# Designing a nanobody against a HicB antitoxin

A tryptophan at the end of a helix offers its broad ring to any binder approaching this site on the HicB family antitoxin of a type II toxin-antitoxin system, from a Chloroflexota bacterium. The binder here is a nanobody of 119 residues, numbered sequentially along the chain. Every structure and binding verdict below is computed, and none is measured.

Target: MSEQFDHYSVVIQWSVPDNVYIARVPELPGCETHGSTYEEAIQRIQEVIELWIDASKEWGKPIAAPRVLLAS

Starting nanobody: QVQLVESGGGLVQAGGSLRLSCGASGTGATELLTGWYRQASGKQRELVASINSEGSTNYADSVKGRFTISRDNAKNTVYLQMNSLKPEDTAVYYCKALYRERGFLFVYWGQGTQVTVSS

Predicted structure:
């Protein structure tokens, strides 16, 4: 996790119908998980990102770069 | 919800072989990627080998040519065949898998199995 696939964005939102926090990665469509607490959702999405990258490499799928904030 | 259980670890002499098993149980989830990881005492956990749902594999350089990852879909089990074992392979071995359940992704870990290679 120390290569060009680092520093991805995470958005966490409460889901009323599912009664959980959904964590998703805007740069990686479909890279989503959930947790019963804010802390659980953030921990799970980090683990998911790692394996998403590994799976995408093995399937030969392109992997979008993280959107980072740049100093001006 | 998926549960992963590792087995097959033990004590073996250098040059020997072991086969680890990672059995998965649970309903409503689709395996996307399963990997074997290892952690030696005092060291960081490292990826050893992985296999995706289409059968593509990846290996750490330190184990290429000696270890083989495979999957038996009928048994929901991922294997790690470890040949030509070296004392440096001594570690607790964990399986870790990415699953999709109702559109969401989850990572599951097993509890680990000890592999000890004596010289």
């Amino acid at each position: 996790m120390s290569e060009q696939f680092d520093h991805y964005s995470v958005v966490i939102q409460w889901s009323v119908p599912d009664n959980v926090y959904i964590a998703r990665v805007p740069e990686l469509p479909g890279c989503e998980t959930h947790g019963s607490t804010y802390e659980e959702a953030i921990q799970r999405i980090q683990e998911v990102i790692e394996l998403w990258i590994d799976a995408s490499k093995e399937w030969g799928k392109p992997i979008a770069a993280p959107r980072v904030l740049l100093a001006s | 919800q998926v549960q992963l259980v590792e087995s097959g670890g033990g004590l073996v002499q250098a040059g020997g072989s072991l086969r680890l098993s990672c059995g998965a149980s649970g309903t409503g989830a689709t395996e996307l990627l399963t990997g074997w990881y290892r952690q030696a005492s005092g060291k960081q956990r490292e990826l050893v080998a992985s296999i995706n749902s289409e059968g593509s594999t990846n290996y750490a350089d330190s184990v290429k040519g000696r270890f083989t990852i495979s999957r038996d879909n009928a048994k929901n089990t991922v294997y790690l065949q470890m040949n030509s074992l070296k004392p440096e392979d001594t570690a607790v071995y964990y399986c870790k898998a990415l699953y999709r359940e109702r559109g969401f992704l989850f990572v599951y870990w097993g509890q680990g199995t000890q592999v000890t290679v004596s010289s």

At the outset, the binder's CDR1 and CDR2 meet the target's helix around E58 and W59. CDR3 lies against the same helix from R44 to W52 and reaches a strand carrying E32, T33 and H34. Each mutant is made from, and compared with, the best design so far, called the reference. All edits are to the binder.

1. Could you tell me whether L32Y improves the binder's predicted affinity? No, it drops. In the reference, this CDR1 leucine rests against target W59. Tyrosine might seem a natural partner for tryptophan, but the mutant cannot be placed reliably on the target. The larger, stiffer ring may fit poorly here.

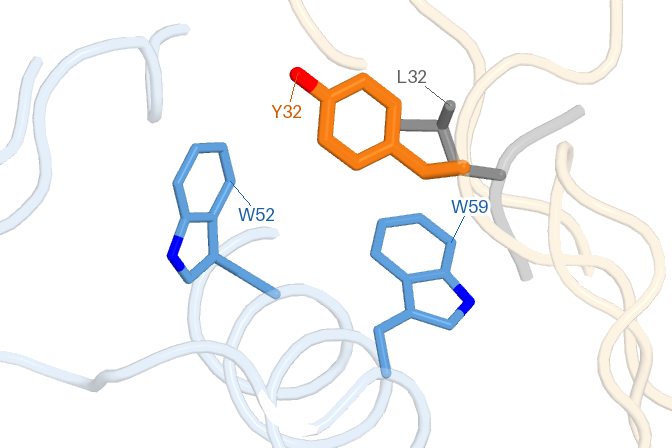
L32Y near target W52 and W59, with the old side chain gray, the new one orange and target residues blue. Dashes in these pictures mark polar contacts in a single prediction; only those that persist from model to model count as bonds in the text.

2. Suppose F104Y were present. Would the nanobody be a poorer binder in the model? No, about as good as before. This CDR3 ring lies across target I22, E32, T33 and H34. Tyrosine keeps those contacts and adds a hydrogen bond to target D18, which perhaps only repays the cost of taking the hydroxyl out of water. The reference keeps F104.

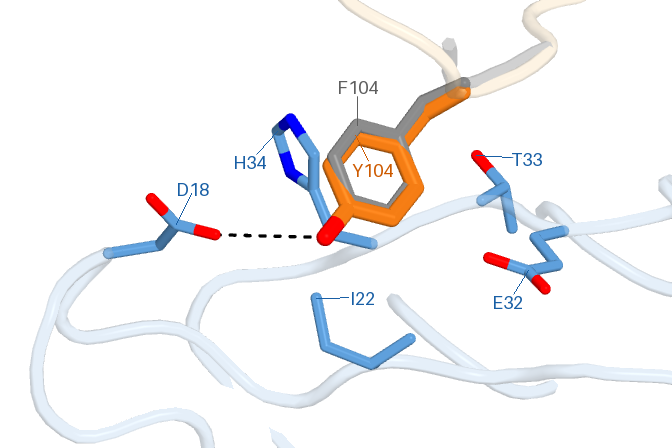
F104Y with target D18, I22, E32, T33 and H34.

3. Is the target predicted to be bound less tightly after V107H? Yes, much less tightly. The CDR3 valine nestles against target E47, V48 and L51, and with histidine the modelled complex becomes uncertain. A bigger, polar ring probably suits this largely hydrophobic stretch of helix badly.

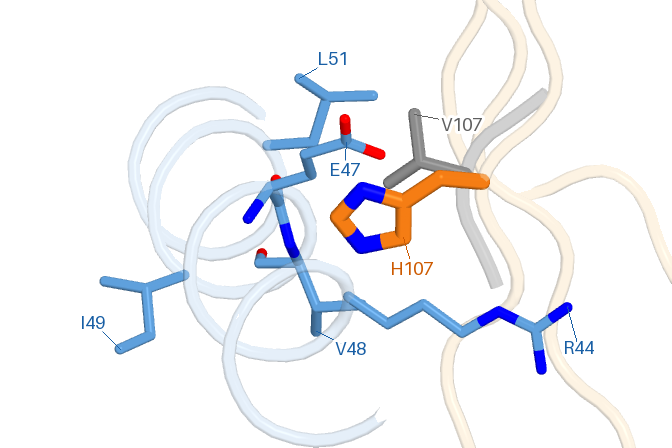
V107H laid onto the earlier design's pose, with target R44, E47, V48, I49 and L51.

4. Does L105W give better predicted affinity than the reference has? No, far poorer. In CDR3, L105 hydrogen-bonds through its backbone to target E32 and T33, while its side chain meets target V48 and W52. Tryptophan yields no dependable binding arrangement. Its bulk may push the loop too far from the strand to make those bonds.

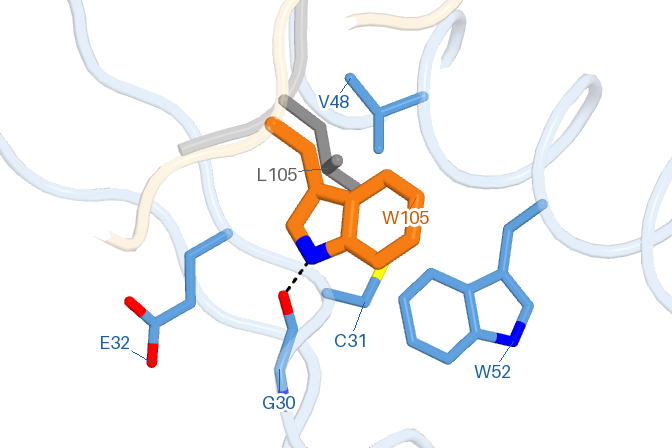
L105W with target G30, C31, E32, V48 and W52.

5. Can you say whether L98I improves the computed affinity? No, it drops sharply. The CDR3 leucine touches target V48 and L51, but its isomer leaves the binder without a convincing placement. Isoleucine is just as hydrophobic, so shape is the likely cause: it branches next to the backbone, which could disturb the loop.

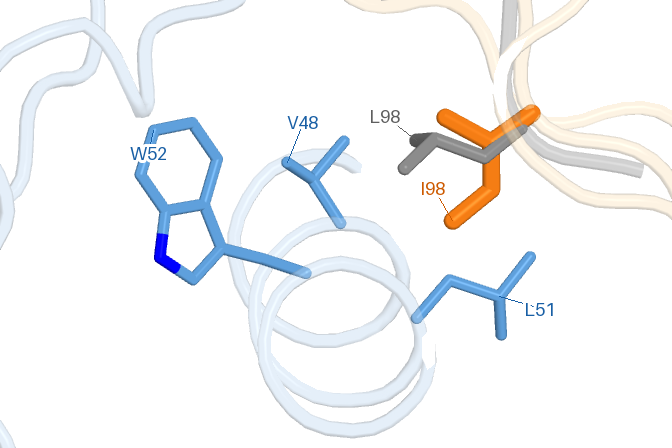
L98I laid onto the earlier design's pose, with target V48, L51 and W52.

6. Suppose the binder carried L32D. Is it expected to become a poorer binder? Yes, a much poorer one. Aspartate replaces the leucine against target W59 with a short, charged group, and no trustworthy complex emerges. Taken with L32Y, this suggests that the starting pose favors a moderately sized nonpolar side chain here.

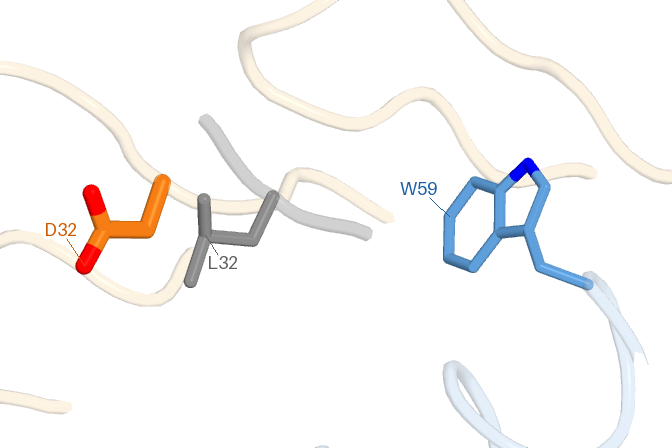
L32D beside target W59.

7. Will the target be held less tightly in the model after E54R? Yes, less tightly. This CDR2 glutamate only grazes target W59, yet with arginine the binder's position is in doubt. So slight a contact does not explain the loss, and adding positive charge near an acidic helix is evidently no guarantee of a gain.

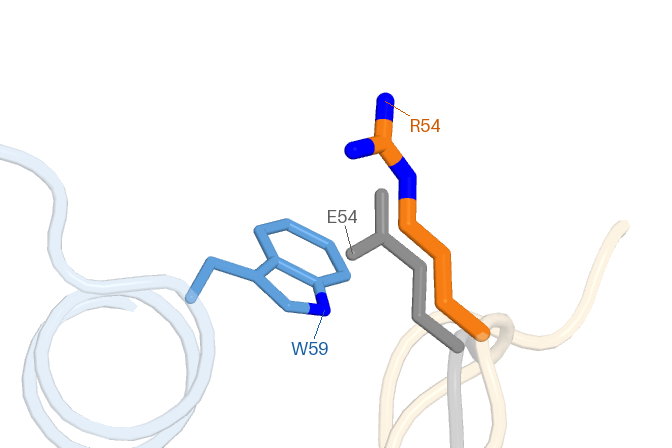
E54R beside target W59.

8. Does F104V offer better computed affinity than the reference? No, far poorer. Phenylalanine spans target I22, E32, T33 and H34, whereas the valine mutant has no reliable docked structure. Since tyrosine is tolerated, the likely trouble is that valine is too short to cover this strand surface.

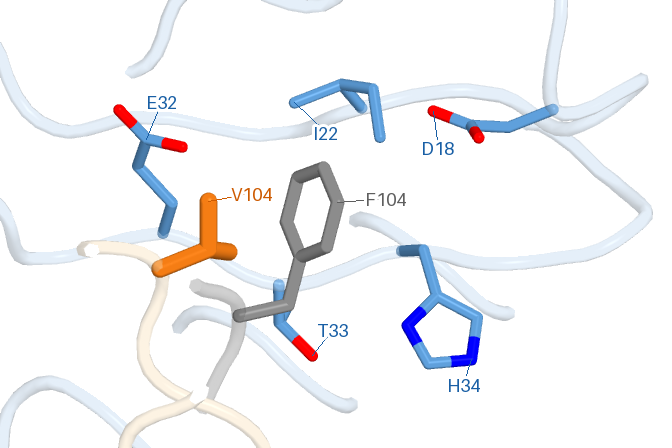
F104V with target D18, I22, E32, T33 and H34.

9. Could you tell me whether N58R improves the predicted affinity? Yes, it improves greatly. The binder's CDR2 asparagine simply touches target E58. Arginine lies along both K57 and E58 of the target and adds a backbone hydrogen bond with E58. Binder L33 also gains contact with E58, and binder S56 hydrogen-bonds to its backbone. These gains apparently outweigh the like charge of nearby K57. This mutant becomes the reference.

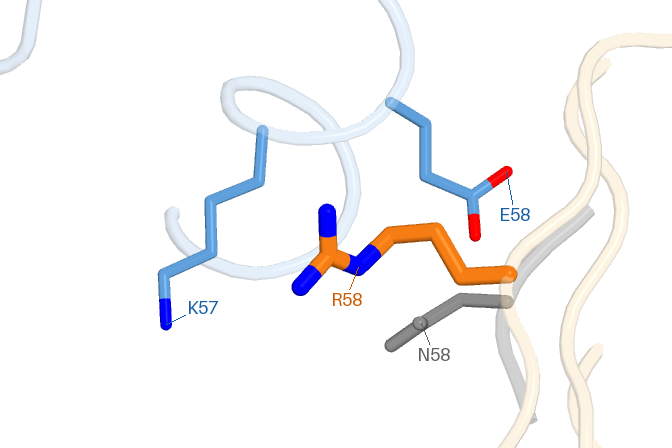
N58R with target K57 and E58.

10. Suppose S50R were added. Would the model show a poorer binder? No, a far better one. The CDR2 serine makes a hydrogen bond to target E58. Arginine forms a salt bridge there and rests against both E58 and W59, while binder S56 and R58 also come to touch W59. Binder L33 loses contact with target D54 and E58, and binder Y37 loses its hydrogen bond to D54. The charge pair and the extra cover on the tryptophan seem worth more. The reference now carries N58R/S50R.

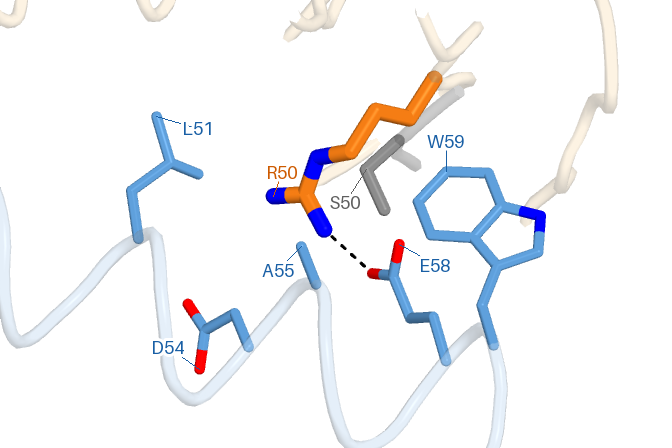
S50R with target L51, D54, A55, E58 and W59.

11. Is the target expected to be bound less tightly after R50G? Yes, far less tightly. Glycine gives up the salt bridge to target E58 and scarcely reaches W59, and binder S56 loses its contact with W59 too. This supports the reading that the arginine side chain anchors CDR2 at the end of the helix.

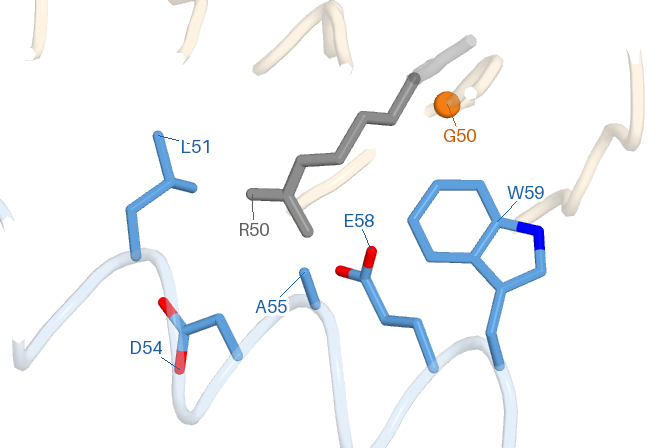
R50G with target L51, D54, A55, E58 and W59.

12. Does L105S give better modelled affinity than the reference? No, much poorer. Serine preserves the backbone hydrogen bonds to target E32 and T33 and still touches V48, but no longer reaches W52. New contacts from binder L98 to target V48 and from binder R100 to the backbone of target G30 do not compensate. With tryptophan also disfavored, this position seems to need a hydrophobic group of about leucine's size.

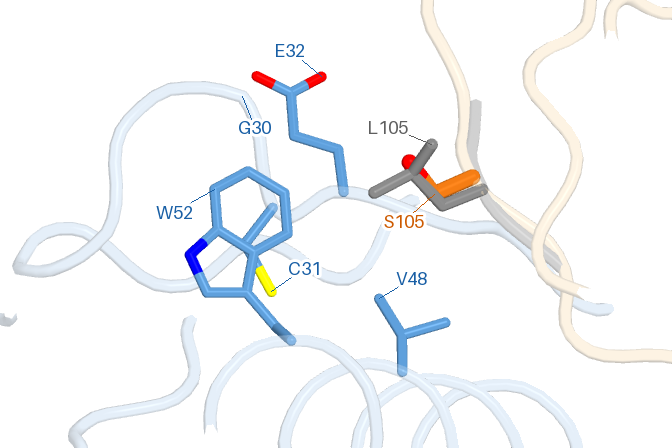
L105S with target G30, C31, E32, V48 and W52.

13. Can you say whether R50P/F104M improves the predicted affinity? No, it falls steeply. Proline still touches target E58 and W59 but cannot form the salt bridge, while methionine meets the same strand residues as phenylalanine. Binder L33, Y37 and L47 gain contacts with target W59, D54 and E58, respectively, to no avail. The missing charge pair is a plausible cause, given R50G, but the two edits cannot be separated.

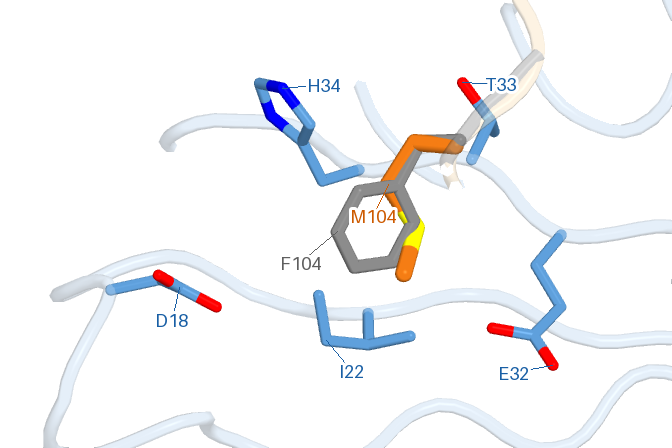
F104M with target D18, I22, E32, T33 and H34.

14. Suppose F106L were present. Would predicted binding be poorer? Yes, poorer. This CDR3 phenylalanine bridges target H34 on the strand and R44 on the helix. Leucine keeps only R44, although binder L33 gains contact with target W59. A flat aromatic ring probably fits better between histidine and arginine, both of which have planar groups.

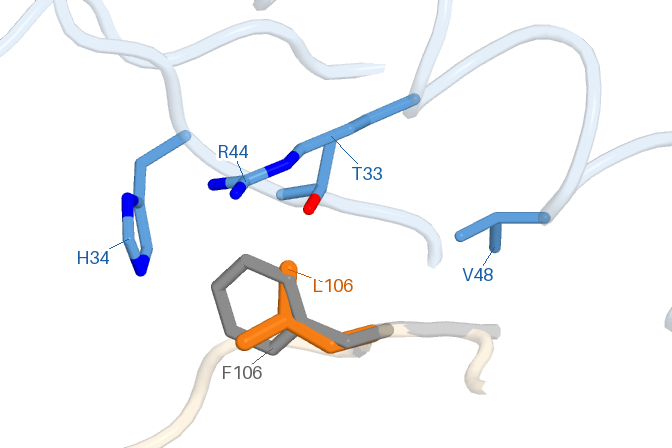
F106L with target T33, H34, R44 and V48.

15. Will the modelled binding be less tight after F104N? Yes, much less tight. Asparagine retains target T33 and H34 but loses I22 and E32. As with valine, a short side chain appears unable to cover the surface that phenylalanine and tyrosine both span, and a polar amide offers little to I22.

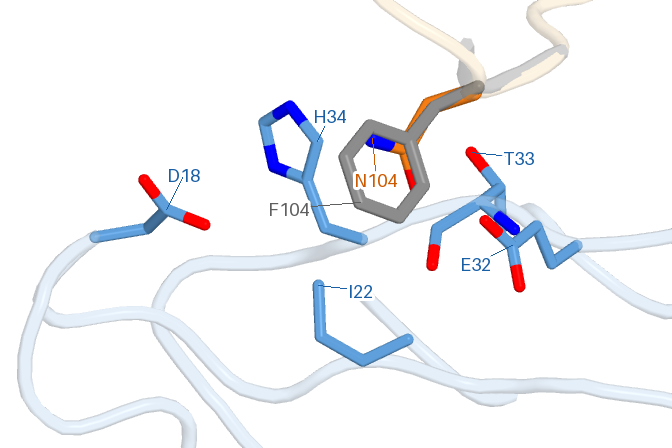
F104N with target D18, I22, E32, T33 and H34.

16. Does L98T/L105H have better expected affinity than the reference? No, far poorer. In the reference, binder L98 touches target L51, and binder L105 joins the target's strand to its V48 and W52. With both leucines made polar, no credible complex is found. Weakened hydrophobic contact is a reasonable guess, though neither edit is tested alone.

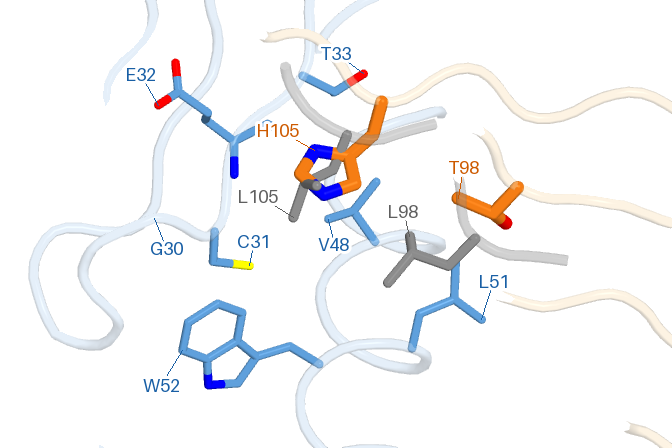
L98T/L105H with target G30, C31, E32, T33, V48, L51 and W52.

17. Could you tell me whether F104N/L105W improves the computed affinity? No, it drops heavily. The pair shrinks the side chain over target I22 and enlarges the one against target V48 and W52, leaving the binder's placement unresolved. Each edit fares badly alone, and there is no sign that extra bulk at one position makes up for its loss next door.

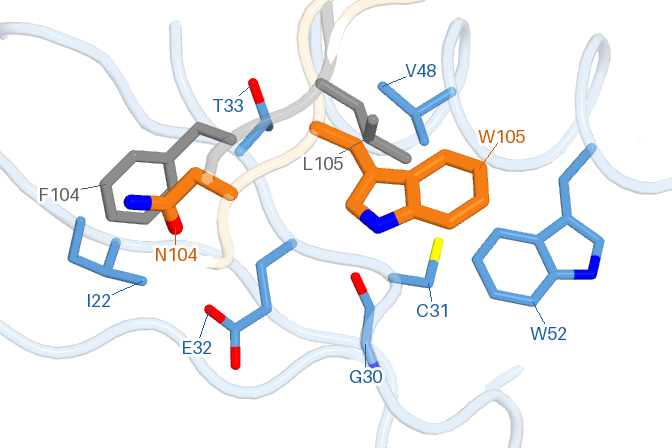
F104N/L105W with target I22, G30, C31, E32, T33, V48 and W52.

18. Suppose R58I/L98M were introduced. Is the nanobody predicted to become a poorer binder? No, a better one. Binder I58 gives up arginine's hydrogen bond to the backbone of target E58 but stays against E58 and W59. Binder M98 only brushes target V48 and L51, where leucine had firmer contact with L51. Binder L33 gains contact with W59, while R50 lies less closely against E58 but keeps its salt bridge. More hydrophobic cover on W59 may help, but the contacts do not clearly explain the gain, and neither edit can be credited alone. Both are kept.

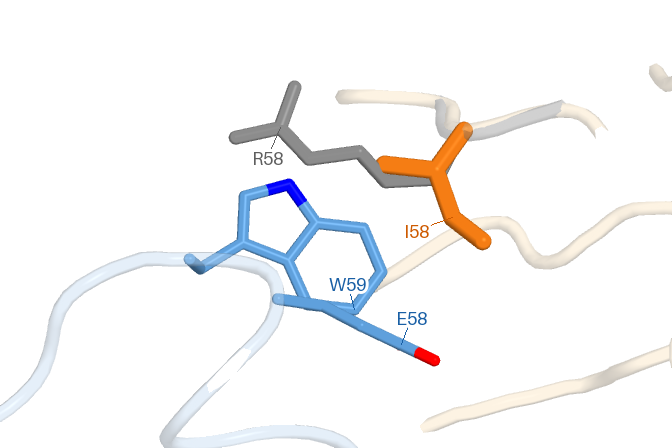
R58I with target E58 and W59.

The best design overall is this last mutant, which differs from the start by S50R/N58I/L98M. It is predicted to bind far better than the starting nanobody, with a confidently modelled interface.

Final nanobody: QVQLVESGGGLVQAGGSLRLSCGASGTGATELLTGWYRQASGKQRELVARINSEGSTIYADSVKGRFTISRDNAKNTVYLQMNSLKPEDTAVYYCKAMYRERGFLFVYWGQGTQVTVSS

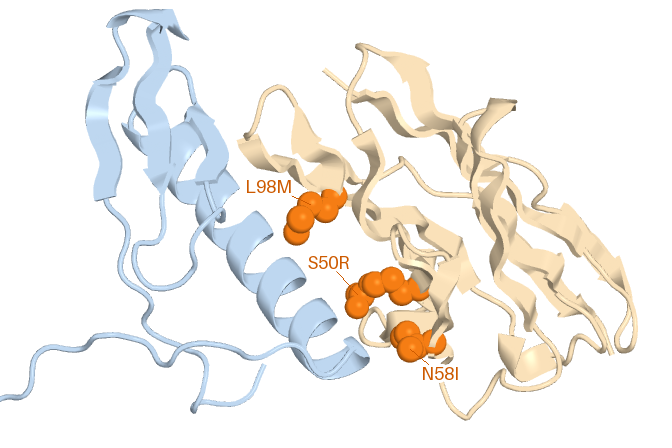
The whole final complex, with the target pale blue, the binder pale orange and the side chains that differ from the start as orange spheres.

At the end of the target's helix, the predictions favor a charge partner for E58 and close cover for W59. Binder R50 supplies the salt bridge and joins L33, N52, S56 and I58 around the tryptophan. Position 58 does well with arginine or, alongside M98, with isoleucine, so it need not be charged.

In CDR3, the predictions favor keeping the hydrophobic run from 104 to 107. Position 104 suits phenylalanine or tyrosine over target I22 and the E32 to H34 strand. Position 105 suits leucine, with its backbone bonded to that strand and its side chain against target V48 and W52. Phenylalanine at 106 spans target H34 and R44, and valine at 107 fits against target E47, V48 and L51. Position 98 accepts leucine or, alongside I58, methionine.

The changes to avoid, by these predictions, are removing the arginine at binder position 50, shortening 104 or 106, making 105 much larger or smaller, and putting histidine at 107 or isoleucine at 98. Tyrosine or aspartate at 32 and arginine at 54 are also disfavored in the starting design. The modelled site rewards a well-placed charge and nonpolar side chains of closely matched size and shape.